Client: How does a nanobody grip a mostly helical site where methionine, leucine and tyrosine lie among charged side chains? My target is a DNA-binding GntR family transcriptional regulator from Micromonosporaceae, possibly just one domain of it.

Target: MSTAQPSFRRIVNEITEKIKTGELAPGTKLPSTSQLAAMYEVSTGTVYRALSLLHDRDLIIGQPGRGTYVADPADK

Starting nanobody: QLQLVESGGGLVQAGGSMRLSCAASGTISEILMGWHRQAPGKQRELVAKIVGGLTLADDSVKGRFTISRDNTKNTVYLQMNSLKVEDTAVYYCAAFDYSLGRYDYWGQGTQVTVSS

In silico complex, binder last:
Amino acid sequence: MSTAQPSFRRIVNEITEKIKTGELAPGTKLPSTSQLAAMYEVSTGTVYRALSLLHDRDLIIGQPGRGTYVADPADK
Amino acid sequence: QLQLVESGGGLVQAGGSMRLSCAASGTISEILMGWHRQAPGKQRELVAKIVGGLTLADDSVKGRFTISRDNTKNTVYLQMNSLKVEDTAVYYCAAFDYSLGRYDYWGQGTQVTVSS
């Protein structure tokens, strides 16, 4: 099946919007890579690229062994 | 096997509100859950989906419909506000099967009819 697969950029844009609107509050744990892949109907590799860009924009932070979280600017 | 039972549908006037419920026979906390709908003569289409704290809604219902979940009751909800005649459809609750890579558990559906 080949629809024009939304690029990792669509995923980045949607998660960014949800962070900005507060639907994903600071400190919230994001779903796992496999859950996000199912949610957006993409490969886990595409999810990883999206998460890397969100991280580069300081919107999320990885916590080794615990997963990925929405960045909390109040954290020290 | 996971069983899903929808409820809460019926007749409502345009501009009105309605909440659908989907009771699951087992734990849904880690499962991607969705509401789909099928209007007469049309293909079934996704309305909204939820996993963890993340929700997505189709553009045609964004801002009007909200999906939510109560993990203690194993229940998913669809709050439908500002209903339009074009929202008339059978609404189905579905659960994603990660091993199959698709929604594979479906309820029997609940009819929503929006009158002008």
């Amino acid at each position: 099946m080949s629809t024009a697969q939304p690029s990792f950029r669509r995923i980045v844009n949607e998660i960014t919007e949800k962070i900005k609107t507060g639907e994903l509050a600071p400190g919230t744990k994001l779903p796992s890579t496999s859950q996000l892949a199912a949610m957006y109907e993409v490969s886990t590799g595409t999810v990883y690229r999206a998460l890397s860009l969100l991280h580069d924009r300081d919107l999320i932070i990885g916590q080794p062994g615990r997963g990925t979280y929405v960045a909390d600017p109040a954290d020290k | 096997q996971l069983q899903l039972v929808e409820s809460g549908g019926g007749l409502v006037q345009a501009g009105g509100s309605m909440r659908l419920s989907c009771a699951a026979s087992g734990t849904i906390s880690e499962i991607l859950m969705g509401w789909h709908r099928q209007a007469p003569g049309k293909q079934r289409e996704l309305v909204a989906k939820i996993v963890g704290g993340l929700t997505l809604a189709d553009d045609s219902v964004k801002g009007r419909f909200t999906i939510s979940r109560d993990n203690t009751k194993n229940t998913v909800y669809l709050q439908m506000n500002s209903l339009k005649v074009e929202d008339t459809a059978v609404y189905y609750c579905a659960a994603f099967d990660y091993s199959l890579g698709r929604y594979d558990y479906w309820g029997q559906g609940t009819q929503v009819t929006v009158s002008s």

Consultant: It has to cover nonpolar surface without stranding charges away from water. Every structure and outcome here comes from prediction, with no measured affinity behind it. Numbering runs sequentially along each chain, not by an antibody scheme. Each round alters the baseline, the best design so far.

Client: What does Ile50Val + Val51Tyr + Thr55Tyr do in the binder's CDR2 loop?

Consultant: The modelled interface deteriorates sharply. In the baseline, Val51 rests against target Pro31, Gln35 and Met39, while Thr55 hydrogen-bonds to target Lys18 and Glu23. The tyrosines may be too bulky, but the variant has no reliable placement to inspect.

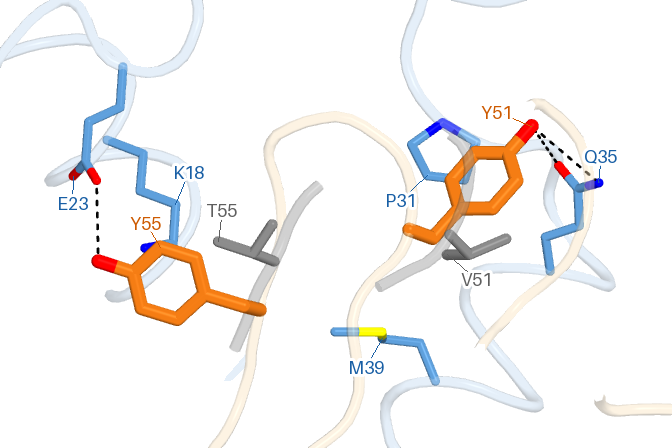
Val51Tyr + Thr55Tyr, with old side chains gray, new ones orange, and target Lys18, Glu23, Pro31, Gln35 and Met39 blue. Throughout, dashed lines are the polar contacts of just the one model drawn; some don't hold up in repeat predictions, and the text doesn't count them.

Client: And Glu30Leu + Gly53Met + Leu56Tyr?

Consultant: It deteriorates greatly again. Originally, Glu30 in CDR1 makes a backbone hydrogen bond to target Gln35, Gly53 grazes target Leu24, and Leu56 covers target Met39 and Tyr40. The new arrangement is too uncertain to reveal a cause.

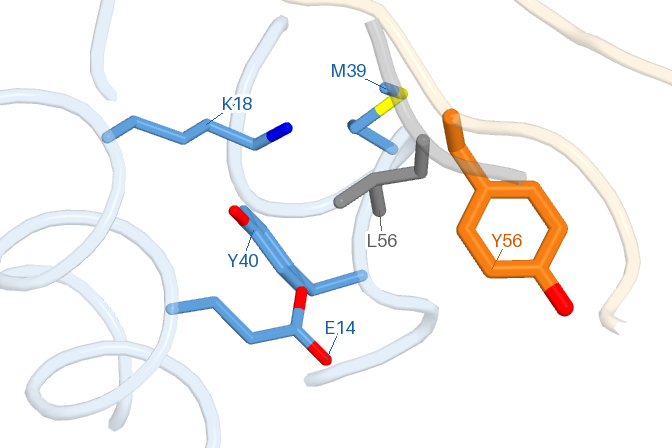
Leu56Tyr beside target Glu14, Lys18, Met39 and Tyr40.

Client: What about Ile50Ser + Val51Glu + Phe96Ser?

Consultant: A large deterioration follows, with no dependable pose. Ile50 skims target Met39, Val51 lies against it, and Phe96 in CDR3 covers target Ala38. Making them all polar plausibly removes favorable nonpolar burial.

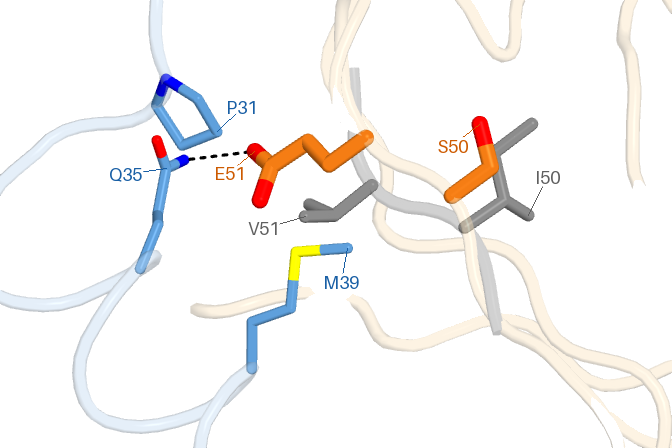
Val51Glu + Ile50Ser near target Pro31, Gln35 and Met39.

Client: How does Tyr103Phe fare?

Consultant: The modelled interface improves, and this becomes the baseline. The substitution removes a CDR3 hydroxyl, but neither residue touches the target consistently, so contacts don't explain the gain.

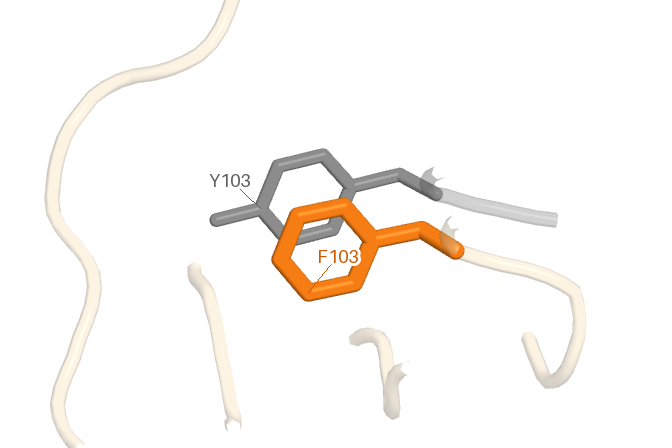
Tyr103Phe, with no target residue close enough to draw.

Client: What comes of Glu30Asp + Leu32Ile + Phe96Tyr?

Consultant: Little changes, so the baseline stays. Asp30 keeps the backbone bond to target Gln35, Ile32 still meets target Ala38 and Met39, and Tyr96 still covers that alanine. Similar side chains appear to do similar jobs.

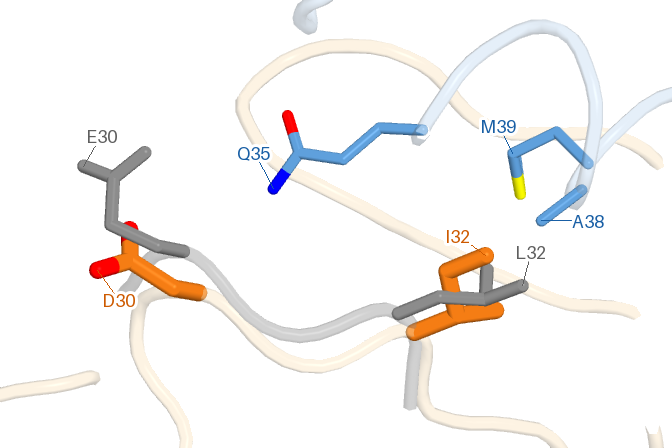
Leu32Ile + Glu30Asp with target Gln35, Ala38 and Met39.

Client: And Val51Asp + Gly53Phe + Tyr98Phe?

Consultant: This round, the modelled interface deteriorates. Asp51 keeps valine's neighbors and adds a hydrogen bond to target Gln35, Phe53 reaches target Thr28, and Phe98 retains target Gln35 and Ala38. Burying aspartate's charge may cost more than its bond repays, though that substitution isn't isolated.

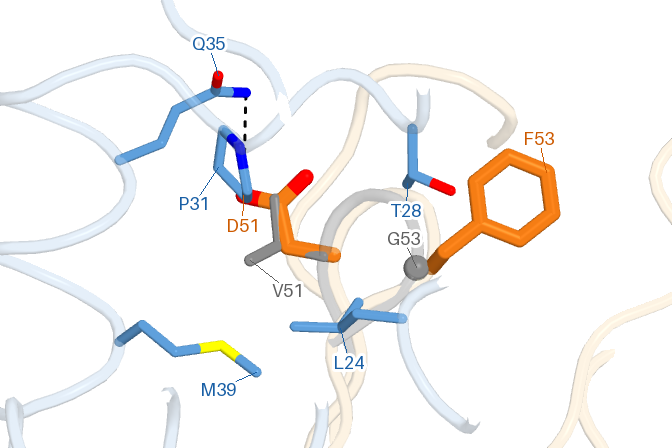
Val51Asp + Gly53Phe among target Leu24, Thr28, Pro31, Gln35 and Met39.

Client: What does Phe96Asn do alone?

Consultant: It makes the modelled interface deteriorate. The ring lies against target Ala38, whereas asparagine hardly reaches it. A small polar group is probably a poor cover for that methyl.

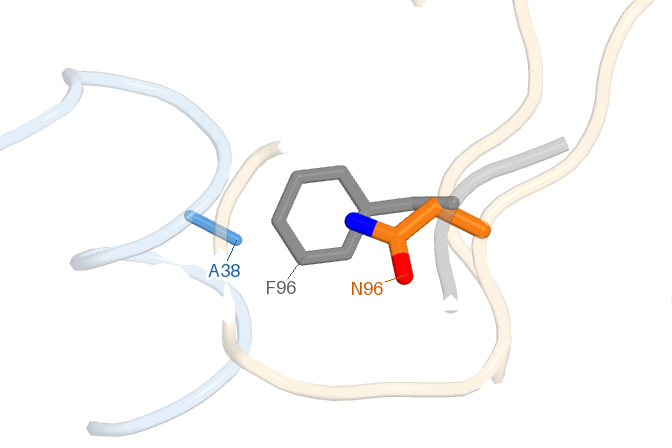
Phe96Asn beside target Ala38.

Client: How about Glu30Asp + Leu32Ile + Phe96Ala?

Consultant: The model deteriorates here too. Asp30 keeps its backbone bond, but Ile32 and Ala96 both lose target Ala38. The same CDR1 pair is tolerated alongside Tyr96, which points to the missing ring.

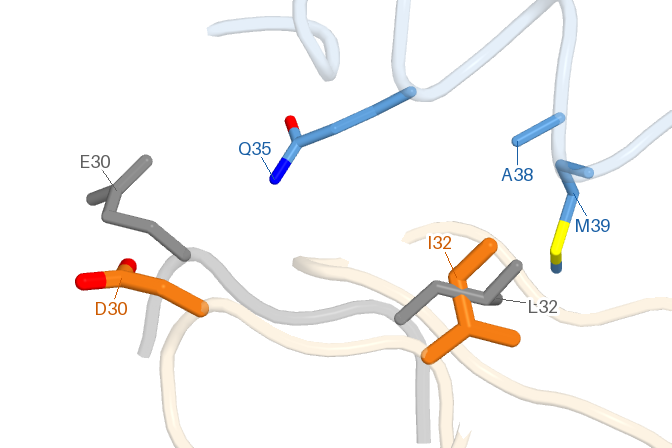
Leu32Ile + Glu30Asp near target Gln35, Ala38 and Met39.

Client: And Leu32Ile + Phe96Tyr + Ser99Arg?

Consultant: The modelled interface holds about level, and nothing is carried forward. Ile32 and Tyr96 preserve the packing around target Ala38, while binder position 99 finds no lasting partner as serine or arginine.

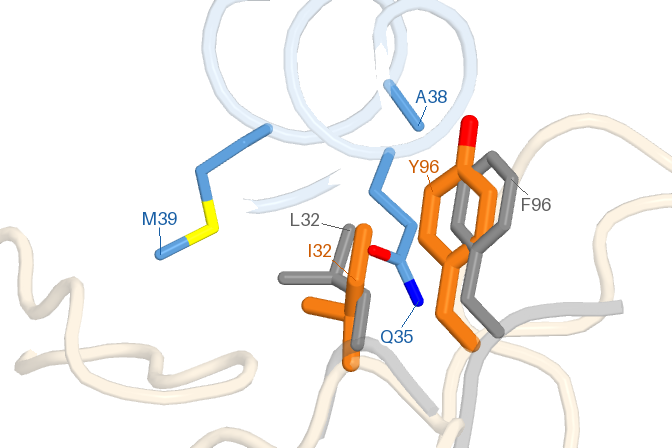
Leu32Ile + Phe96Tyr with target Ala38 and Met39.

Client: What happens with Lys49Gln + Val51Ile + Thr55Val?

Consultant: The result is a deterioration. Gln49 gives up lysine's salt bridge to target Glu41 and its hydrogen bond to the target Met39 backbone. Val55 keeps the backbone bond to target Lys18 but, lacking a hydroxyl, loses target Glu23. Ile51 packs as valine does, while binder Leu54 loses target Tyr40. Any of these losses could contribute.

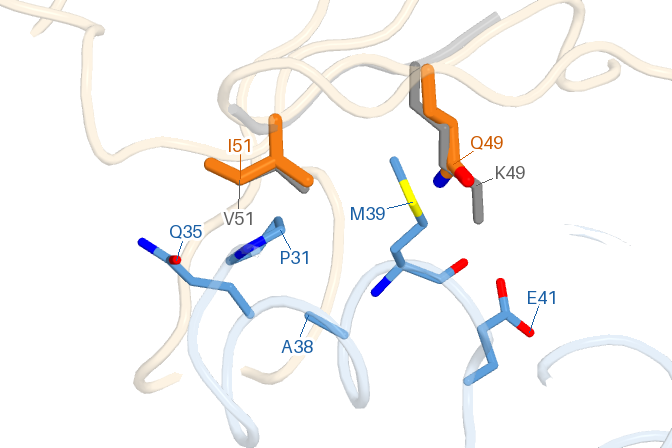
Val51Ile + Lys49Gln beside target Pro31, Gln35, Met39 and Glu41.

Client: What about Tyr98Leu?

Consultant: The modelled interface is about as good as before, so the baseline stands. This CDR3 side chain trades target Gln35 and Ala38 for Ser34, and binder Leu54 trades target Met39 and Tyr40 for Leu24. A ring seems dispensable at 98.

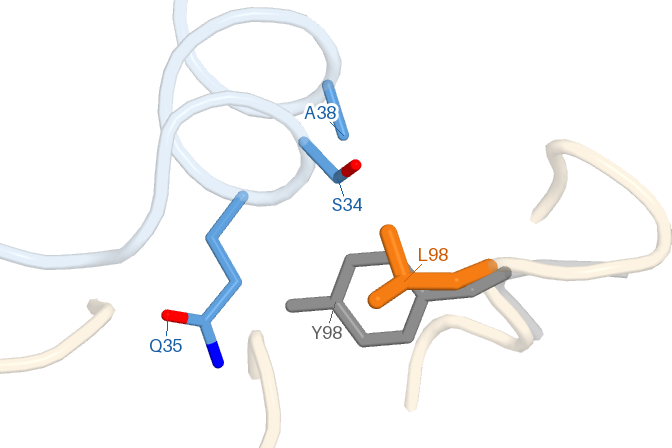
Tyr98Leu with target Ser34, Gln35 and Ala38.

Client: And Lys49Ser + Leu54Tyr + Leu56Arg?

Consultant: With these, the modelled interface improves, and all three enter the baseline. Leu54 touches target Lys18, Met39 and Tyr40. Tyr54 keeps those, extends to target Ile15, Leu24, Pro31 and Leu36, and hydrogen-bonds to Tyr40. Its ring appears to fill a nonpolar hollow that also offers a polar partner.

Ser49 loses lysine's salt bridge and hydrogen bond, but Arg56 now bonds to the target Met39 backbone and retains leucine's packing, despite the nearby positive charge of target Arg10. Elsewhere, binder Leu46 gains target Met39 and Glu41, Glu30 loses its backbone bond, and Leu32 shifts from target Ala38 to Gln35. This round cannot divide the credit.

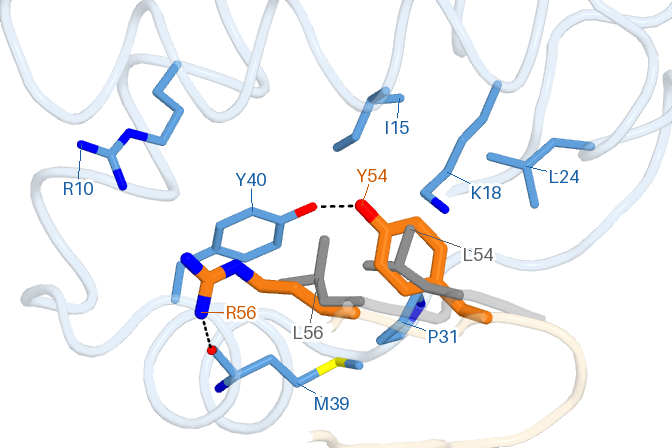
Leu54Tyr + Leu56Arg among target Arg10, Ile15, Lys18, Leu24, Pro31, Met39 and Tyr40.

Client: How does Leu32Asp + Thr55Arg + Arg56Lys turn out?

Consultant: The modelled interface deteriorates severely, leaving no trustworthy pose. Aspartate puts charge where leucine meets target Gln35 and Met39, and Arg55 could repel target Lys18, threonine's backbone partner. Lys56 stays positive but may not reproduce arginine's bonding. These remain guesses.

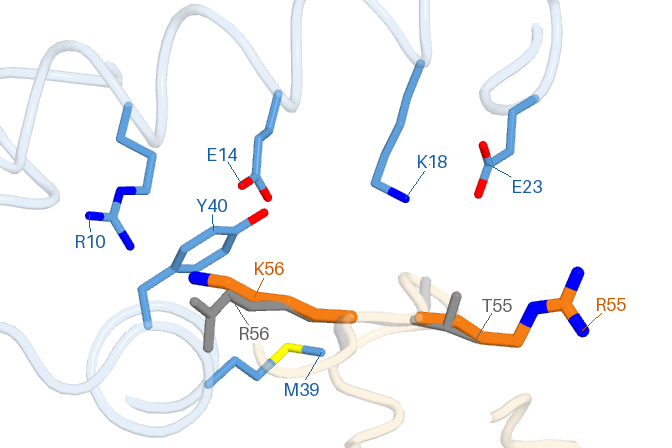
Arg56Lys + Thr55Arg laid onto the earlier design's pose, near target Arg10, Glu14, Lys18, Glu23, Met39 and Tyr40.

Client: What of Gly52Leu + Ala57Tyr + Ser99Arg?

Consultant: The modelled interface improves, making this the baseline. None of the old residues touches the target steadily, and of the new ones only Leu52 brushes it, at Leu30, Pro31 and Gln35. However, binder Arg56 gains a salt bridge to target Glu14, Glu30 regains its backbone bond, and Leu32 returns from target Gln35 to Ala38, while binder Leu46 disengages. The benefit may be indirect, through a change in seating.

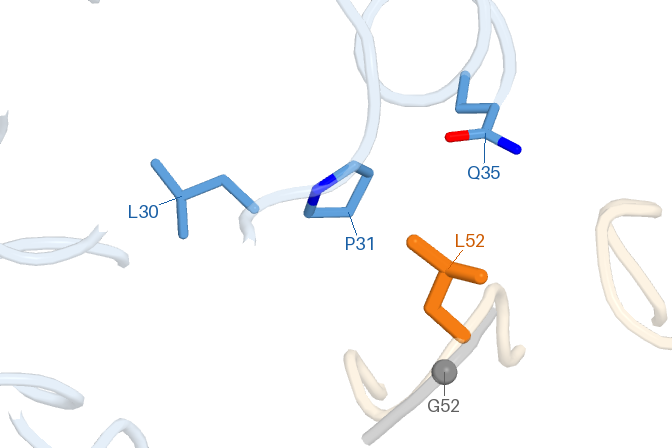
Gly52Leu beside target Leu30, Pro31 and Gln35.

Client: And Leu32Phe?

Consultant: That makes the modelled interface deteriorate. Both side chains meet target Ala38 and Met39, so the contacts offer no explanation. Perhaps the rigid ring fits less comfortably.

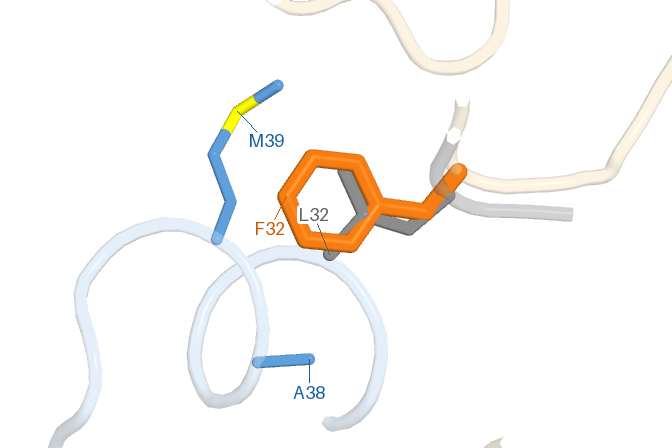
Leu32Phe with target Ala38 and Met39.

Client: What does Glu30Asp + Leu32Ile + Tyr54Leu give?

Consultant: A steep deterioration. Leu54 keeps target Lys18, Pro31 and Met39 but loses Ile15, Leu24, Leu36 and Tyr40, hydrogen bond included. Ile32 slips from target Ala38 and Met39 to Gln35, although Asp30 keeps its bond and Arg56 gains one to the target Met39 backbone. Since the CDR1 pair is tolerated on an earlier baseline, losing tyrosine is the likeliest cause.

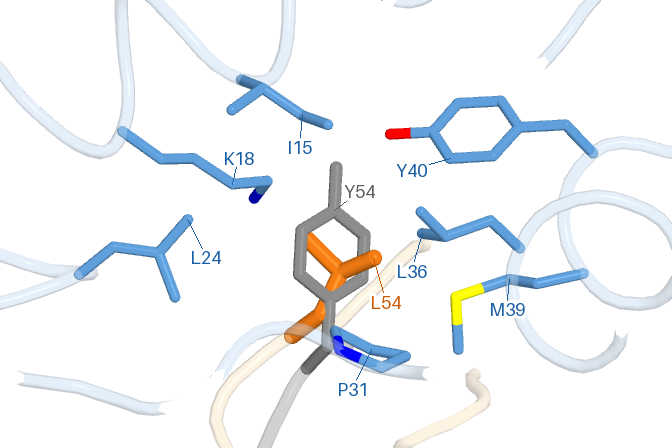
Tyr54Leu among target Ile15, Lys18, Leu24, Pro31, Leu36, Met39 and Tyr40.

Client: How about Tyr54Arg?

Consultant: The modelled interface deteriorates drastically, and the binder cannot be placed with confidence. Arginine has length, but probably brings an unwelcome charge into the nonpolar hollow beside target Lys18.

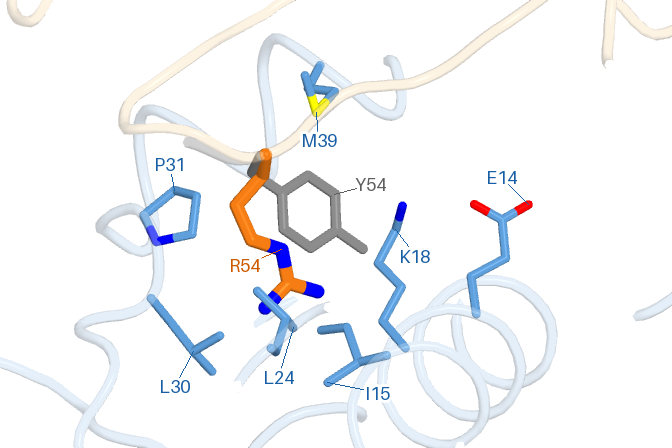
Tyr54Arg near target Ile15, Lys18, Leu24, Pro31 and Met39.

Client: And Tyr54Leu + Arg56Leu + Phe96Tyr?

Consultant: It deteriorates. Leu54 again lacks tyrosine's reach and hydrogen bond. Leu56 still covers target Met39 and Tyr40 but forfeits the salt bridge to target Glu14, while Tyr96 retains target Ala38. The CDR2 losses are the likelier explanation.

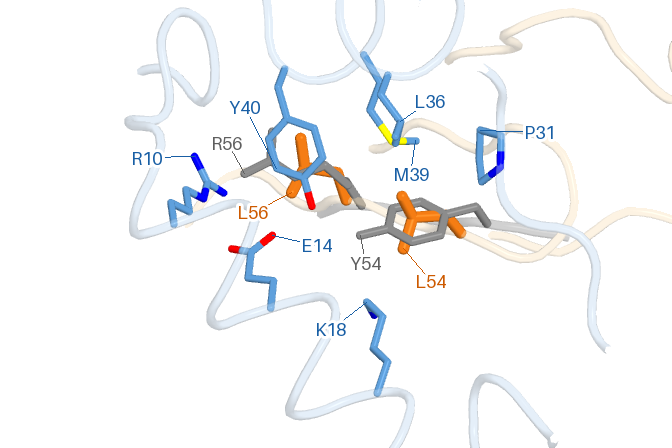
Tyr54Leu + Arg56Leu with target Arg10, Glu14, Lys18, Pro31, Met39 and Tyr40.

Client: Which design is best overall?

Consultant: The one carrying Lys49Ser + Gly52Leu + Leu54Tyr + Leu56Arg + Ala57Tyr + Ser99Arg + Tyr103Phe. Its modelled interface improves greatly on the start and is confidently predicted.

Final nanobody: QLQLVESGGGLVQAGGSMRLSCAASGTISEILMGWHRQAPGKQRELVASIVLGYTRYDDSVKGRFTISRDNTKNTVYLQMNSLKVEDTAVYYCAAFDYRLGRFDYWGQGTQVTVSS

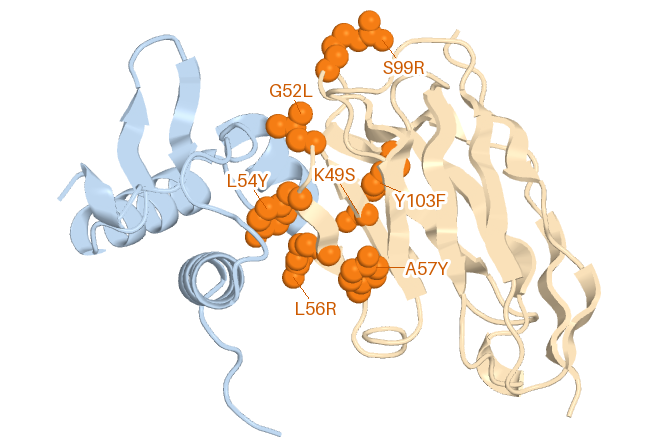
The final complex, with the target pale blue, the binder pale orange and side chains differing from the start as orange spheres.

Client: So what does this target want from a binder?

Consultant: The predictions favor nonpolar coverage around target Pro31, Ala38, Met39 and Tyr40, edged with polar bonds. In CDR2, that means tyrosine at 54 to fill the hollow and bond to target Tyr40, a compact nonpolar residue like valine at 51, and arginine at 56 to combine packing with a salt bridge to target Glu14. Over target Ala38, they favor leucine at binder position 32, with isoleucine sometimes tolerated, and phenylalanine or tyrosine at 96. Position 98 also accepts leucine. Backbone bonds from binder Glu30 and Thr55 to target Gln35 and Lys18 complete the rim.

They disfavor arginine or leucine at 54, phenylalanine at 32 and small side chains at 96. Acids at 32 or 51 and bulky residues at 55 also look risky, though that evidence comes only from combined substitutions.